# A minibinder for a TonB C-terminal domain-containing protein

The target, a TonB C-terminal domain-containing protein from Polaribacter butkevichii: MRILIIILAILSLSETIHSQNKSEKEKIFEFENVEITPLFEKCKPKKKAEKEKKCVKKEIMNFIYENFSHLLVGELGLPAGKYELNSKFIIGKNGEILNIAVKSENLELKKEMETVLKLMPKFSRPGKVNGIAVSTEYSLPFKIYVE

The starting binder, 80 residues long: QNFEIVDASYRKSEEEGGRPEFYGILKDKDDDEYVFYVKGHYEKLRELLKDKSKDDAKKILIKYFEEYMKKQDKKEKKKQ

Structure prediction before any mutation:
């Protein structure tokens, strides 16, 4: 009876520890929900995470404005209208940029955005939760209006 | 309805003799932002902006895109 109780207690502990570790290893946090904000290029640490997030969003958009081929948009001969390029990527635990995905109805604009996002420098700081570096998903809307 | 051109810029050519690139930032009534392009105005814009500072070129481009959008609004209303 004593030995059986000890074995059951050991098995319970093992399952609990395994489940917790597996959960934390595989979780990807959304950029808006991470405790410590990933930092991009010119963005510096701030006391308020909201100020850091504002800087990172601004600097990512500035990078895109500076590197996106605006001439290509004119050369494509697009009908007048609005075009959406909705992108996602992962900011890895070392600040690396992974799993770039761009959704667009226009294949040439999709390819251009993919090229631009592949040129992005690594983040200077990853996202963190409980002091531990985590993977963070960034969602990037990008809208074009052609006349 | 009403649009606002909140920014504009051009990117210098990376190559000697290459074309500069022009774009605006348009905000609509719902605060949605767009990168704004006007087709076929390259030579006119290049001449308008030659020898301008970056700050002056931005102001000129904003005004140019605003005037263009006013013309397009008038044309659309006539078709209705």
């Amino acid at each position: 009876m004593r030995i059986l109780i000890i074995i059951l207690a050991i098995l319970s502990l093992s399952e609990t520890i395994h489940s917790q570790n597996k959960s934390e290893k595989e979780k990807i946090f959304e950029f808006e929900n991470v405790e410590i904000t990933p930092l991009f290029e010119k963005c510096k640490p701030k006391k308020k995470a909201e100020k850091e997030k504002k800087c990172v969003k601004k600097e990512i958009m500035n990078f895109i404005y500076e590197n996106f081929s605006h001439l290509l948009v004119g050369e494509l001969g697009l009908p007048a209208g609005k075009y959406e390029l909705n992108s996602k990527f992962i900011i890895g635990k070392n600040g690396e940029i992974l799993n770039i995905a761009v959704k667009s109805e226009n294949l040439e604009l999709k390819k251009e955005m993919e090229t631009v996002l592949k040129l992005m420098p690594k983040f200077s700081r990853p996202g963190k939760v409980n002091g531990i570096a985590v993977s963070t998903e960034y969602s990037l809307p990008f809208k074009i209006y052609v006349e | 309805q009403n649009f606002e051109i909140v920014d504009a810029s051009y990117r210098k050519s990376e190559e000697e003799g290459g074309r500069p690139e022009f774009y605006g930032i348009l905000k609509d009534k719902d605060d949605d932002e767009y990168v704004f392009y006007v087709k076929g105005h390259y030579e006119k814009l290049r001449e308008l902006l030659k020898d301008k500072s970056k700050d002056d070129a931005k102001k000129i481009l904003i005004k140019y895109f605003e005037e263009y959008m006013k013309k397009q609004d008038k044309k659309e209303k006539k078709k209705q």

The site combines a target strand, Phe142 to Glu147, with helix and loop residues between Tyr65 and Pro79. The binder's third strand pairs with that target strand through backbone hydrogen bonds. All structures and binding outcomes here are computed predictions, not measurements.

Each design makes one swap in the template, meaning the best binder so far, and is compared with it.

## Around the paired strands

Would you expect Lys39 to Phe to loosen the binder's hold? Yes, the predicted hold loosens greatly. From a loop, Lys39 hydrogen-bonds to the backbone of target Leu78 and Glu147 and rests against Val146. Phe keeps no lasting contact, and the binder shifts. Its ring cannot replace the bond to Leu78, which may explain the loss.

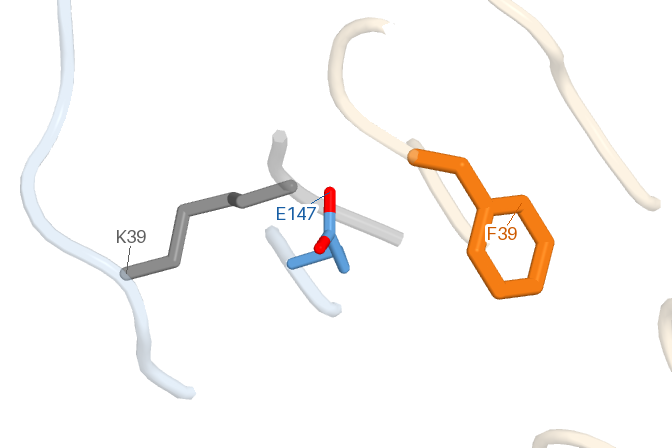
Lys39 to Phe, with the old binder laid onto the new pose, the old side chain gray, the new one orange and target Glu147 blue. Only one of the repeated predictions is pictured each time, with dashes for its possible hydrogen bonds; the text goes by what most predictions agree on, which may be fewer bonds.

Does Lys39 to Val enhance binding? No, predicted binding falls sharply. The binder can no longer be placed reliably. Like Phe, Val lacks an amine to offer target Leu78, suggesting that hydrophobic packing alone is not enough here.

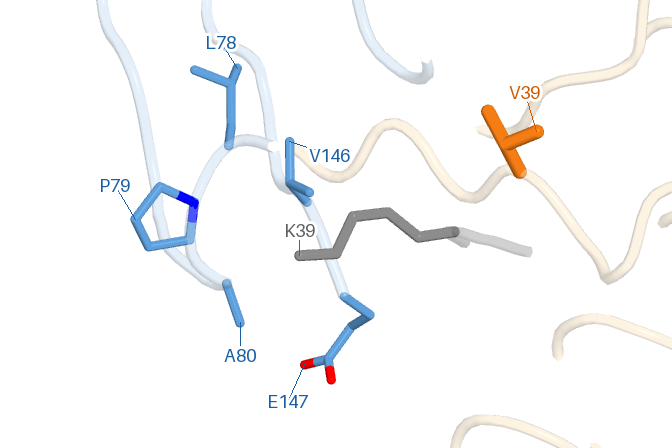
Lys39 to Val, laid onto the earlier pose, with target Leu78, Val146 and Glu147.

Does Tyr34 to Ala reduce how well the binder holds on? Yes, the modelled hold is much reduced. Tyr34, on the third strand, spreads across target Lys82, Lys143, Ile144 and Tyr145. With Ala the binding arrangement is uncertain, probably because a methyl group cannot cover that surface.

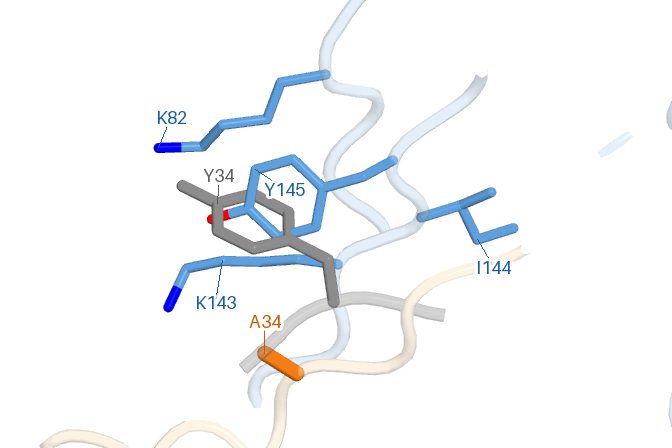
Tyr34 to Ala, with target Lys82, Lys143, Ile144 and Tyr145.

Is the effect of Met69 to Asn on affinity positive, negative or null? The predicted effect is negative. Met69 reaches from the second helix to target Tyr145 and Glu147. Asn, probably too short, keeps neither contact. A new hydrogen bond from binder Tyr68 to target Glu147 does not compensate.

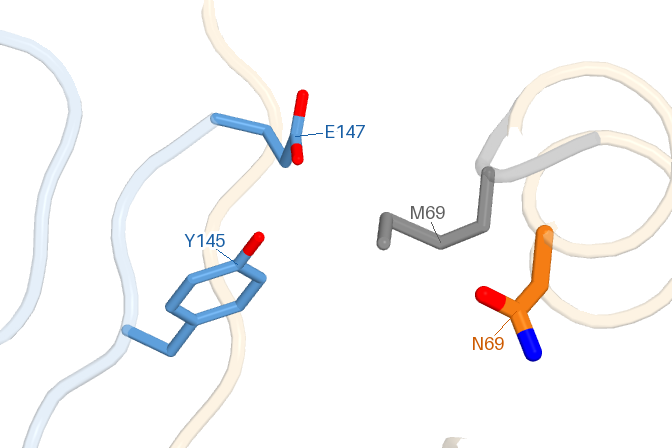
Met69 to Asn, with target Tyr145 and Glu147.

What happens to binding with Val38 to Asn? It is predicted to go down. Either residue at this third-strand position only grazes target Glu147. Elsewhere, binder Met69 leaves target Tyr145 and Glu147, while binder Tyr68 gains a hydrogen bond to the latter. Asn suits strands less well than Val, so the harm may come indirectly through the fold.

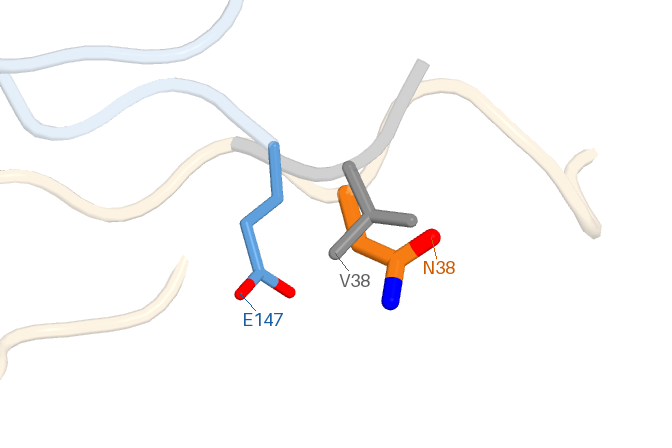
Val38 to Asn, with target Glu147.

Does Tyr34 to Glu favour or disfavour binding? It strongly disfavours predicted binding. A carboxylate might seem to suit target Lys82 and Lys143, yet no dependable complex emerges. Together with the Ala result, this suggests that the broad ring is what matters.

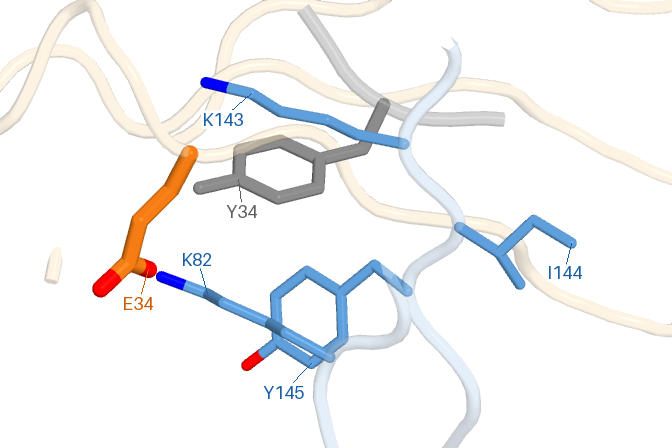
Tyr34 to Glu, laid onto the earlier pose, with target Lys82, Lys143, Ile144 and Tyr145.

Would you expect Phe36 to Ile to loosen the hold? Yes, the computed hold is far looser. Phe36, on the third strand, lies against target Tyr145 and Glu147, whereas Ile leaves the binder's position in doubt. Both are hydrophobic, but a branched chain may fit poorly where a flat ring sits.

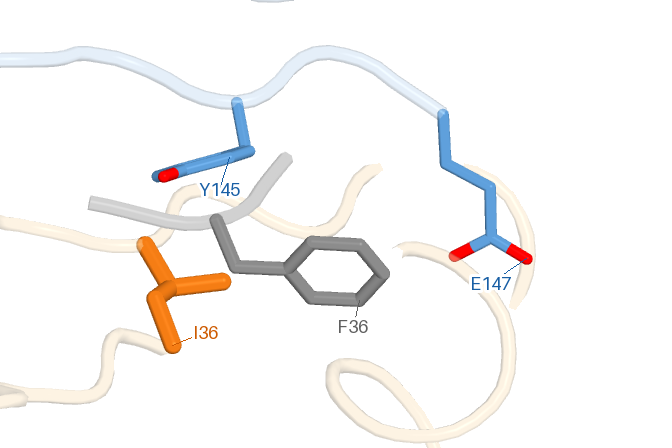
Phe36 to Ile, with target Tyr145 and Glu147.

## The target's helices and loops

Does Tyr23 to Trp enhance binding? Yes, it enhances predicted binding, and this design replaces the starting binder as the template. Both rings meet target His70 from the second strand, and the larger indole may cover it better. Binder Lys39 also gains packing against target Glu147.

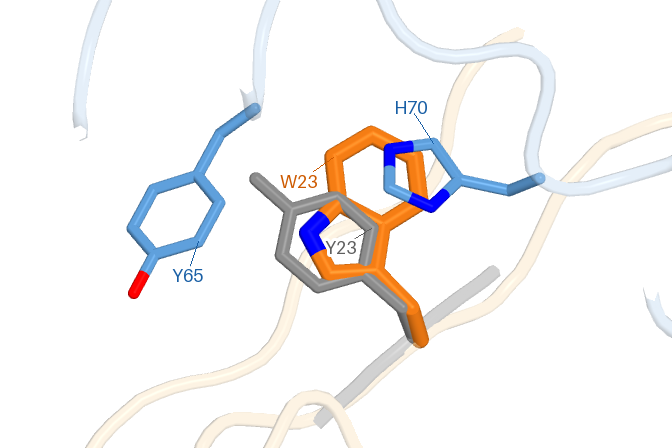
Tyr23 to Trp, with target Tyr65 and His70.

On this template, does Lys39 to Phe reduce the hold? Yes, the predicted hold again drops steeply. Lys bonds to target Leu78 and lies along Val146 and Glu147, while the Phe design finds no convincing placement. Binder Trp23 does not rescue the swap.

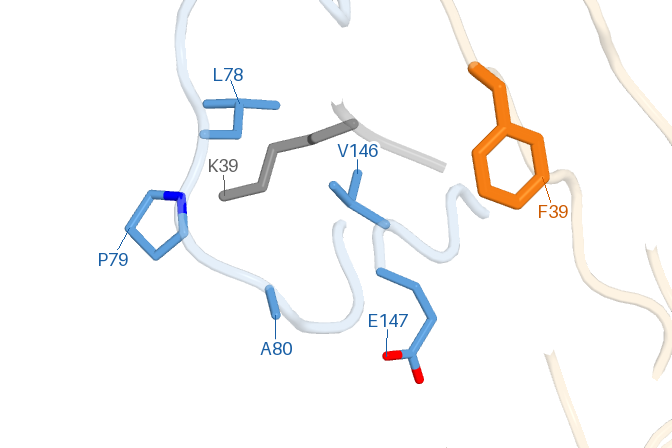
Lys39 to Phe, laid onto the earlier pose, with target Leu78, Val146 and Glu147.

Is the effect of Arg19 to Leu on affinity positive, negative or null? The predicted effect is about null, and the template keeps Arg. Both side chains touch target Leu71 from a loop, so this contact seems to use their hydrocarbon portions and to need no charge.

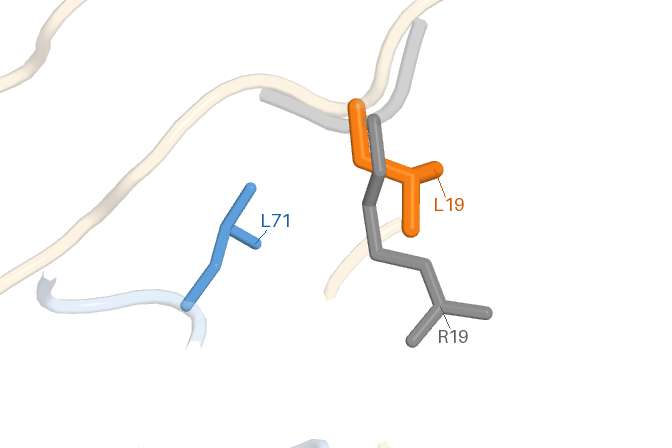
Arg19 to Leu, with target Leu71.

What happens to binding with Arg11 to Ile? It is expected to fall a long way. Arg11, on the first strand, hydrogen-bonds to the backbone of target Glu66 and Phe68. Ile has no side-chain donor and makes no stable contact. Binder Arg19 also loses touch with target Leu71.

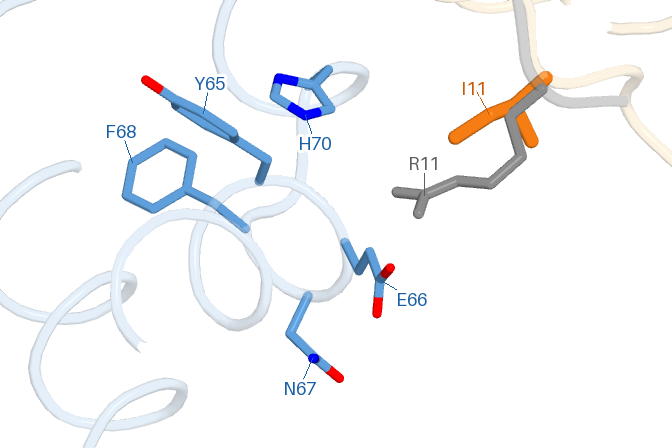
Arg11 to Ile, with target Glu66, Phe68 and their neighbours.

Does Arg11 to Leu favour or disfavour binding? It heavily disfavours modelled binding. Leu also fails to engage the target, and binder Lys39 loses its packing against target Glu147. The secondary losses differ between Ile and Leu, so the missing hydrogen bonds are the likeliest common cause.

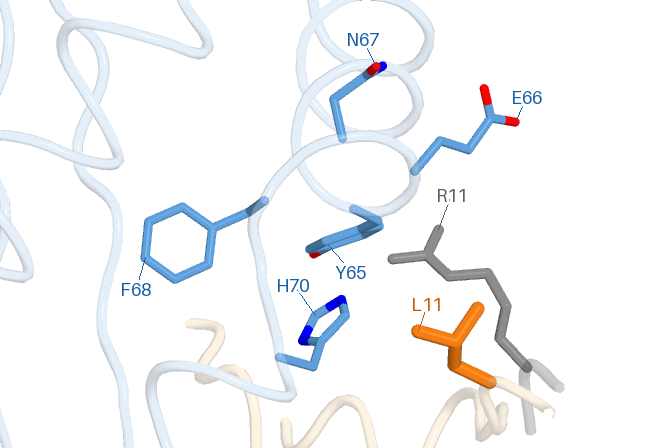
Arg11 to Leu, with target Glu66, Phe68 and their neighbours.

## The binder's second helix

Would you expect Tyr68 to Phe to loosen the hold? Yes, the predicted hold loosens drastically. Tyr68 sits against target Glu147, and removing only its hydroxyl leaves the complex poorly defined. That packing contact alone does not explain so large an effect.

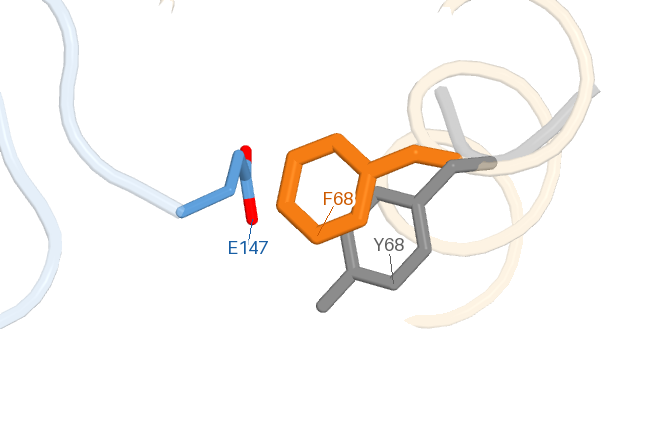
Tyr68 to Phe, laid onto the earlier pose, with target Glu147.

Does Met69 to Lys enhance binding? Yes, predicted binding improves greatly, and this design becomes the template. Lys preserves the packing against target Tyr145 and Glu147, adding a hydrogen bond to the first and a salt bridge to the second. It appears to combine the reach that Asn lacks with a complementary charge. Meanwhile, binder Lys39 trades packing on target Glu147 for Val73. The gain comes even though binder Asp73 now sits near the similarly charged target Glu147.

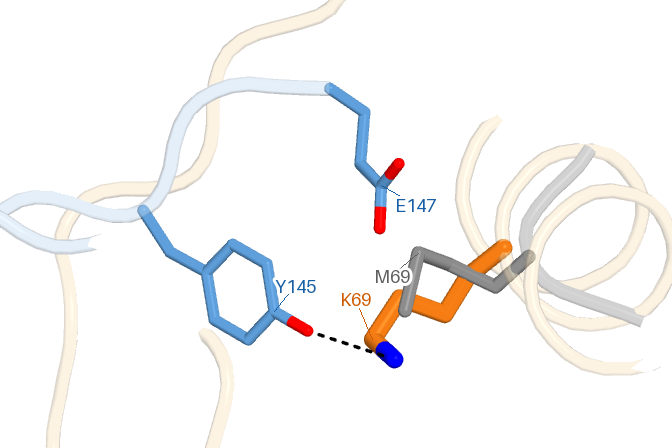
Met69 to Lys, with target Tyr145 and Glu147.

## The binder's sheet and a nearby loop

Does Ile25 to Gln reduce the hold? Yes, the computed hold is far weaker. Ile25, on the second strand, leans on target Tyr65, but the Gln design has no trustworthy placement. A polar amide is probably a poor substitute for hydrocarbon against that ring.

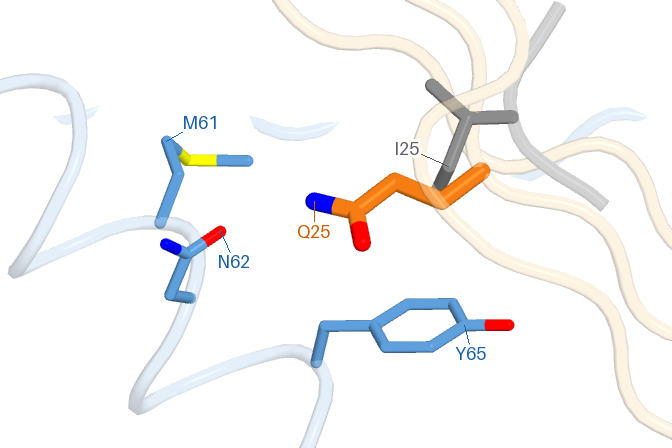
Ile25 to Gln, with target Met61, Asn62 and Tyr65.

Is the effect of Asp31 to Phe on affinity positive, negative or null? The predicted effect is strongly negative. Asp31, on the third strand, has no persistent target contact, yet Phe makes the whole arrangement uncertain. The contacts offer no explanation.

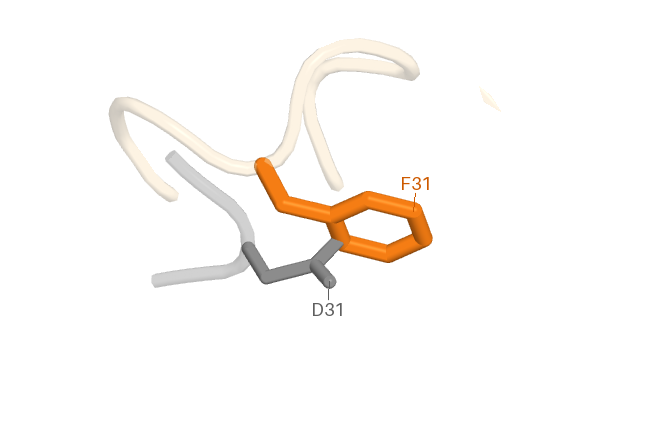
Asp31 to Phe, laid onto the earlier pose, with no target residue close enough to draw.

What happens to binding with Val35 to Thr? It is predicted to drop sharply. Third-strand backbone pairing with target Lys143 and Tyr145 survives, but the side chain leaves target Tyr65 and Phe142 for His70. Binder Lys39 loses target Val73, while binder Glu21 gains a hydrogen bond to the backbone of target Leu71. Thr matches Val in size, so its hydroxyl probably suits the aromatic patch poorly.

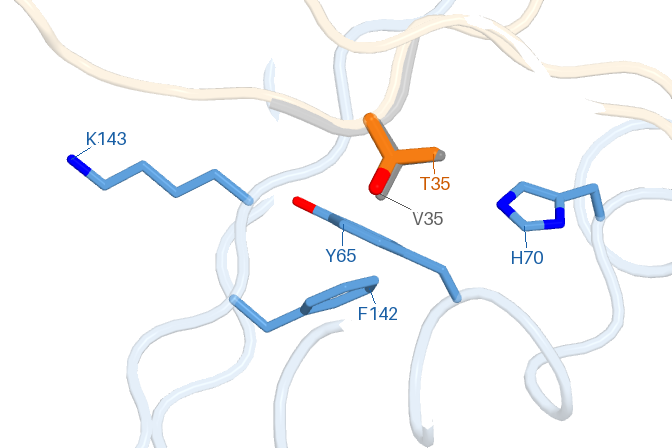
Val35 to Thr, with target Tyr65, His70, Phe142 and Lys143.

Does Gly18 to Val favour or disfavour binding? It is predicted to do neither appreciably, and the template keeps Gly. This loop position has no regular target contact in either form. Binder Tyr34 picks up packing against target Ile144, without evident benefit.

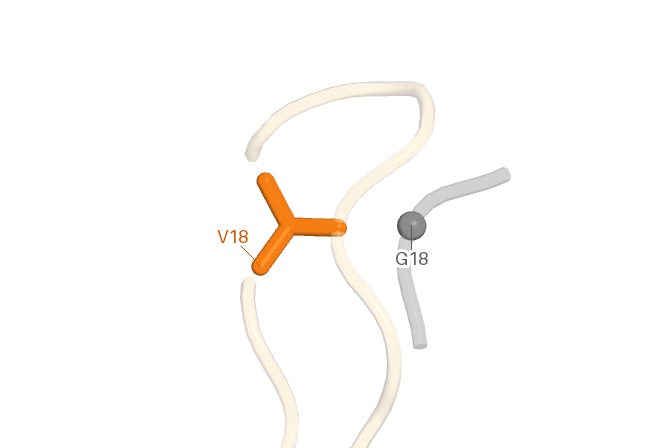
Gly18 to Val, with no target residue close enough to draw.

Would you expect Phe36 to Tyr to loosen the hold? Yes, the modelled hold is much looser. The ring still meets target Tyr145 and Glu147 and even adds a hydrogen bond to Glu147, so the contacts do not explain the loss. With Ile also faring badly, the position may be sensitive to both shape and polarity.

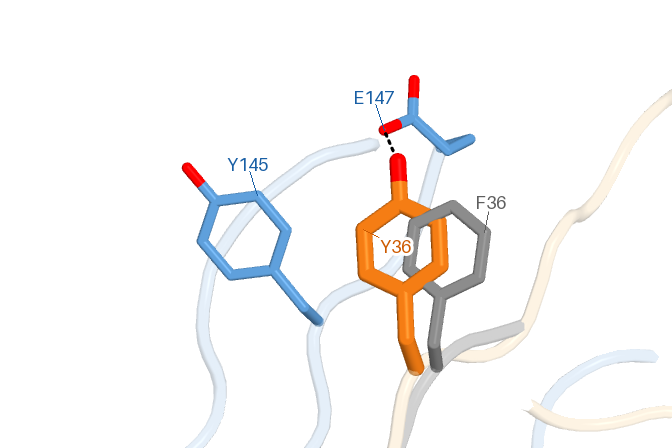
Phe36 to Tyr, with target Tyr145 and Glu147.

## The whole interface

The best design carries Tyr23 to Trp and Met69 to Lys. It is predicted to bind far better than the starting binder, with a confidently modelled interface.

Its sequence: QNFEIVDASYRKSEEEGGRPEFWGILKDKDDDEYVFYVKGHYEKLRELLKDKSKDDAKKILIKYFEEYKKKQDKKEKKKQ

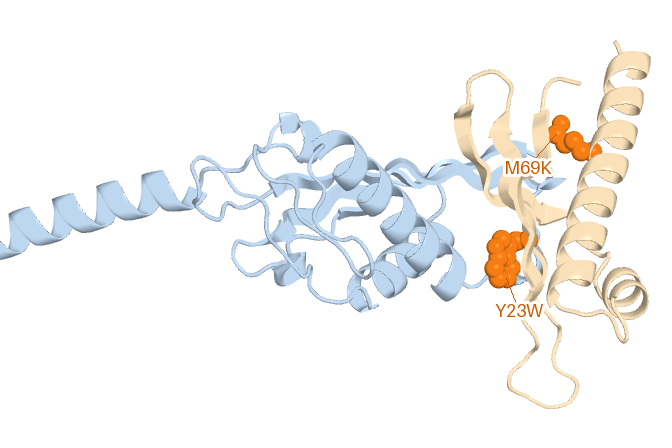
The final complex, with the target pale blue, the binder pale orange and the changed side chains, Trp23 and Lys69, as orange spheres.

The predictions favour a binder that pairs with the target strand through the backbones of Val35, Tyr37 and Lys39. Around this pairing, they favour a broad ring at binder position 34, Phe at 36, Tyr at 68, nonpolar side chains at 25 and 35 against target Tyr65, and Trp at 23 against target His70.

They also favour long, positive side chains where polar partners are in reach: binder Arg11 and Lys39 for the target's backbone, and binder Lys69 for target Tyr145 and Glu147. Binder loop positions 18 and 19 tolerate the swaps tried.

The predictions argue against replacing the binder's donors at 11 and 39 with hydrophobic residues, or putting Phe at 31 or Asn at 38 or 69. Even conservative swaps call for caution, since gaining a hydroxyl at 35 or 36, or losing one at 68, carries a large predicted cost.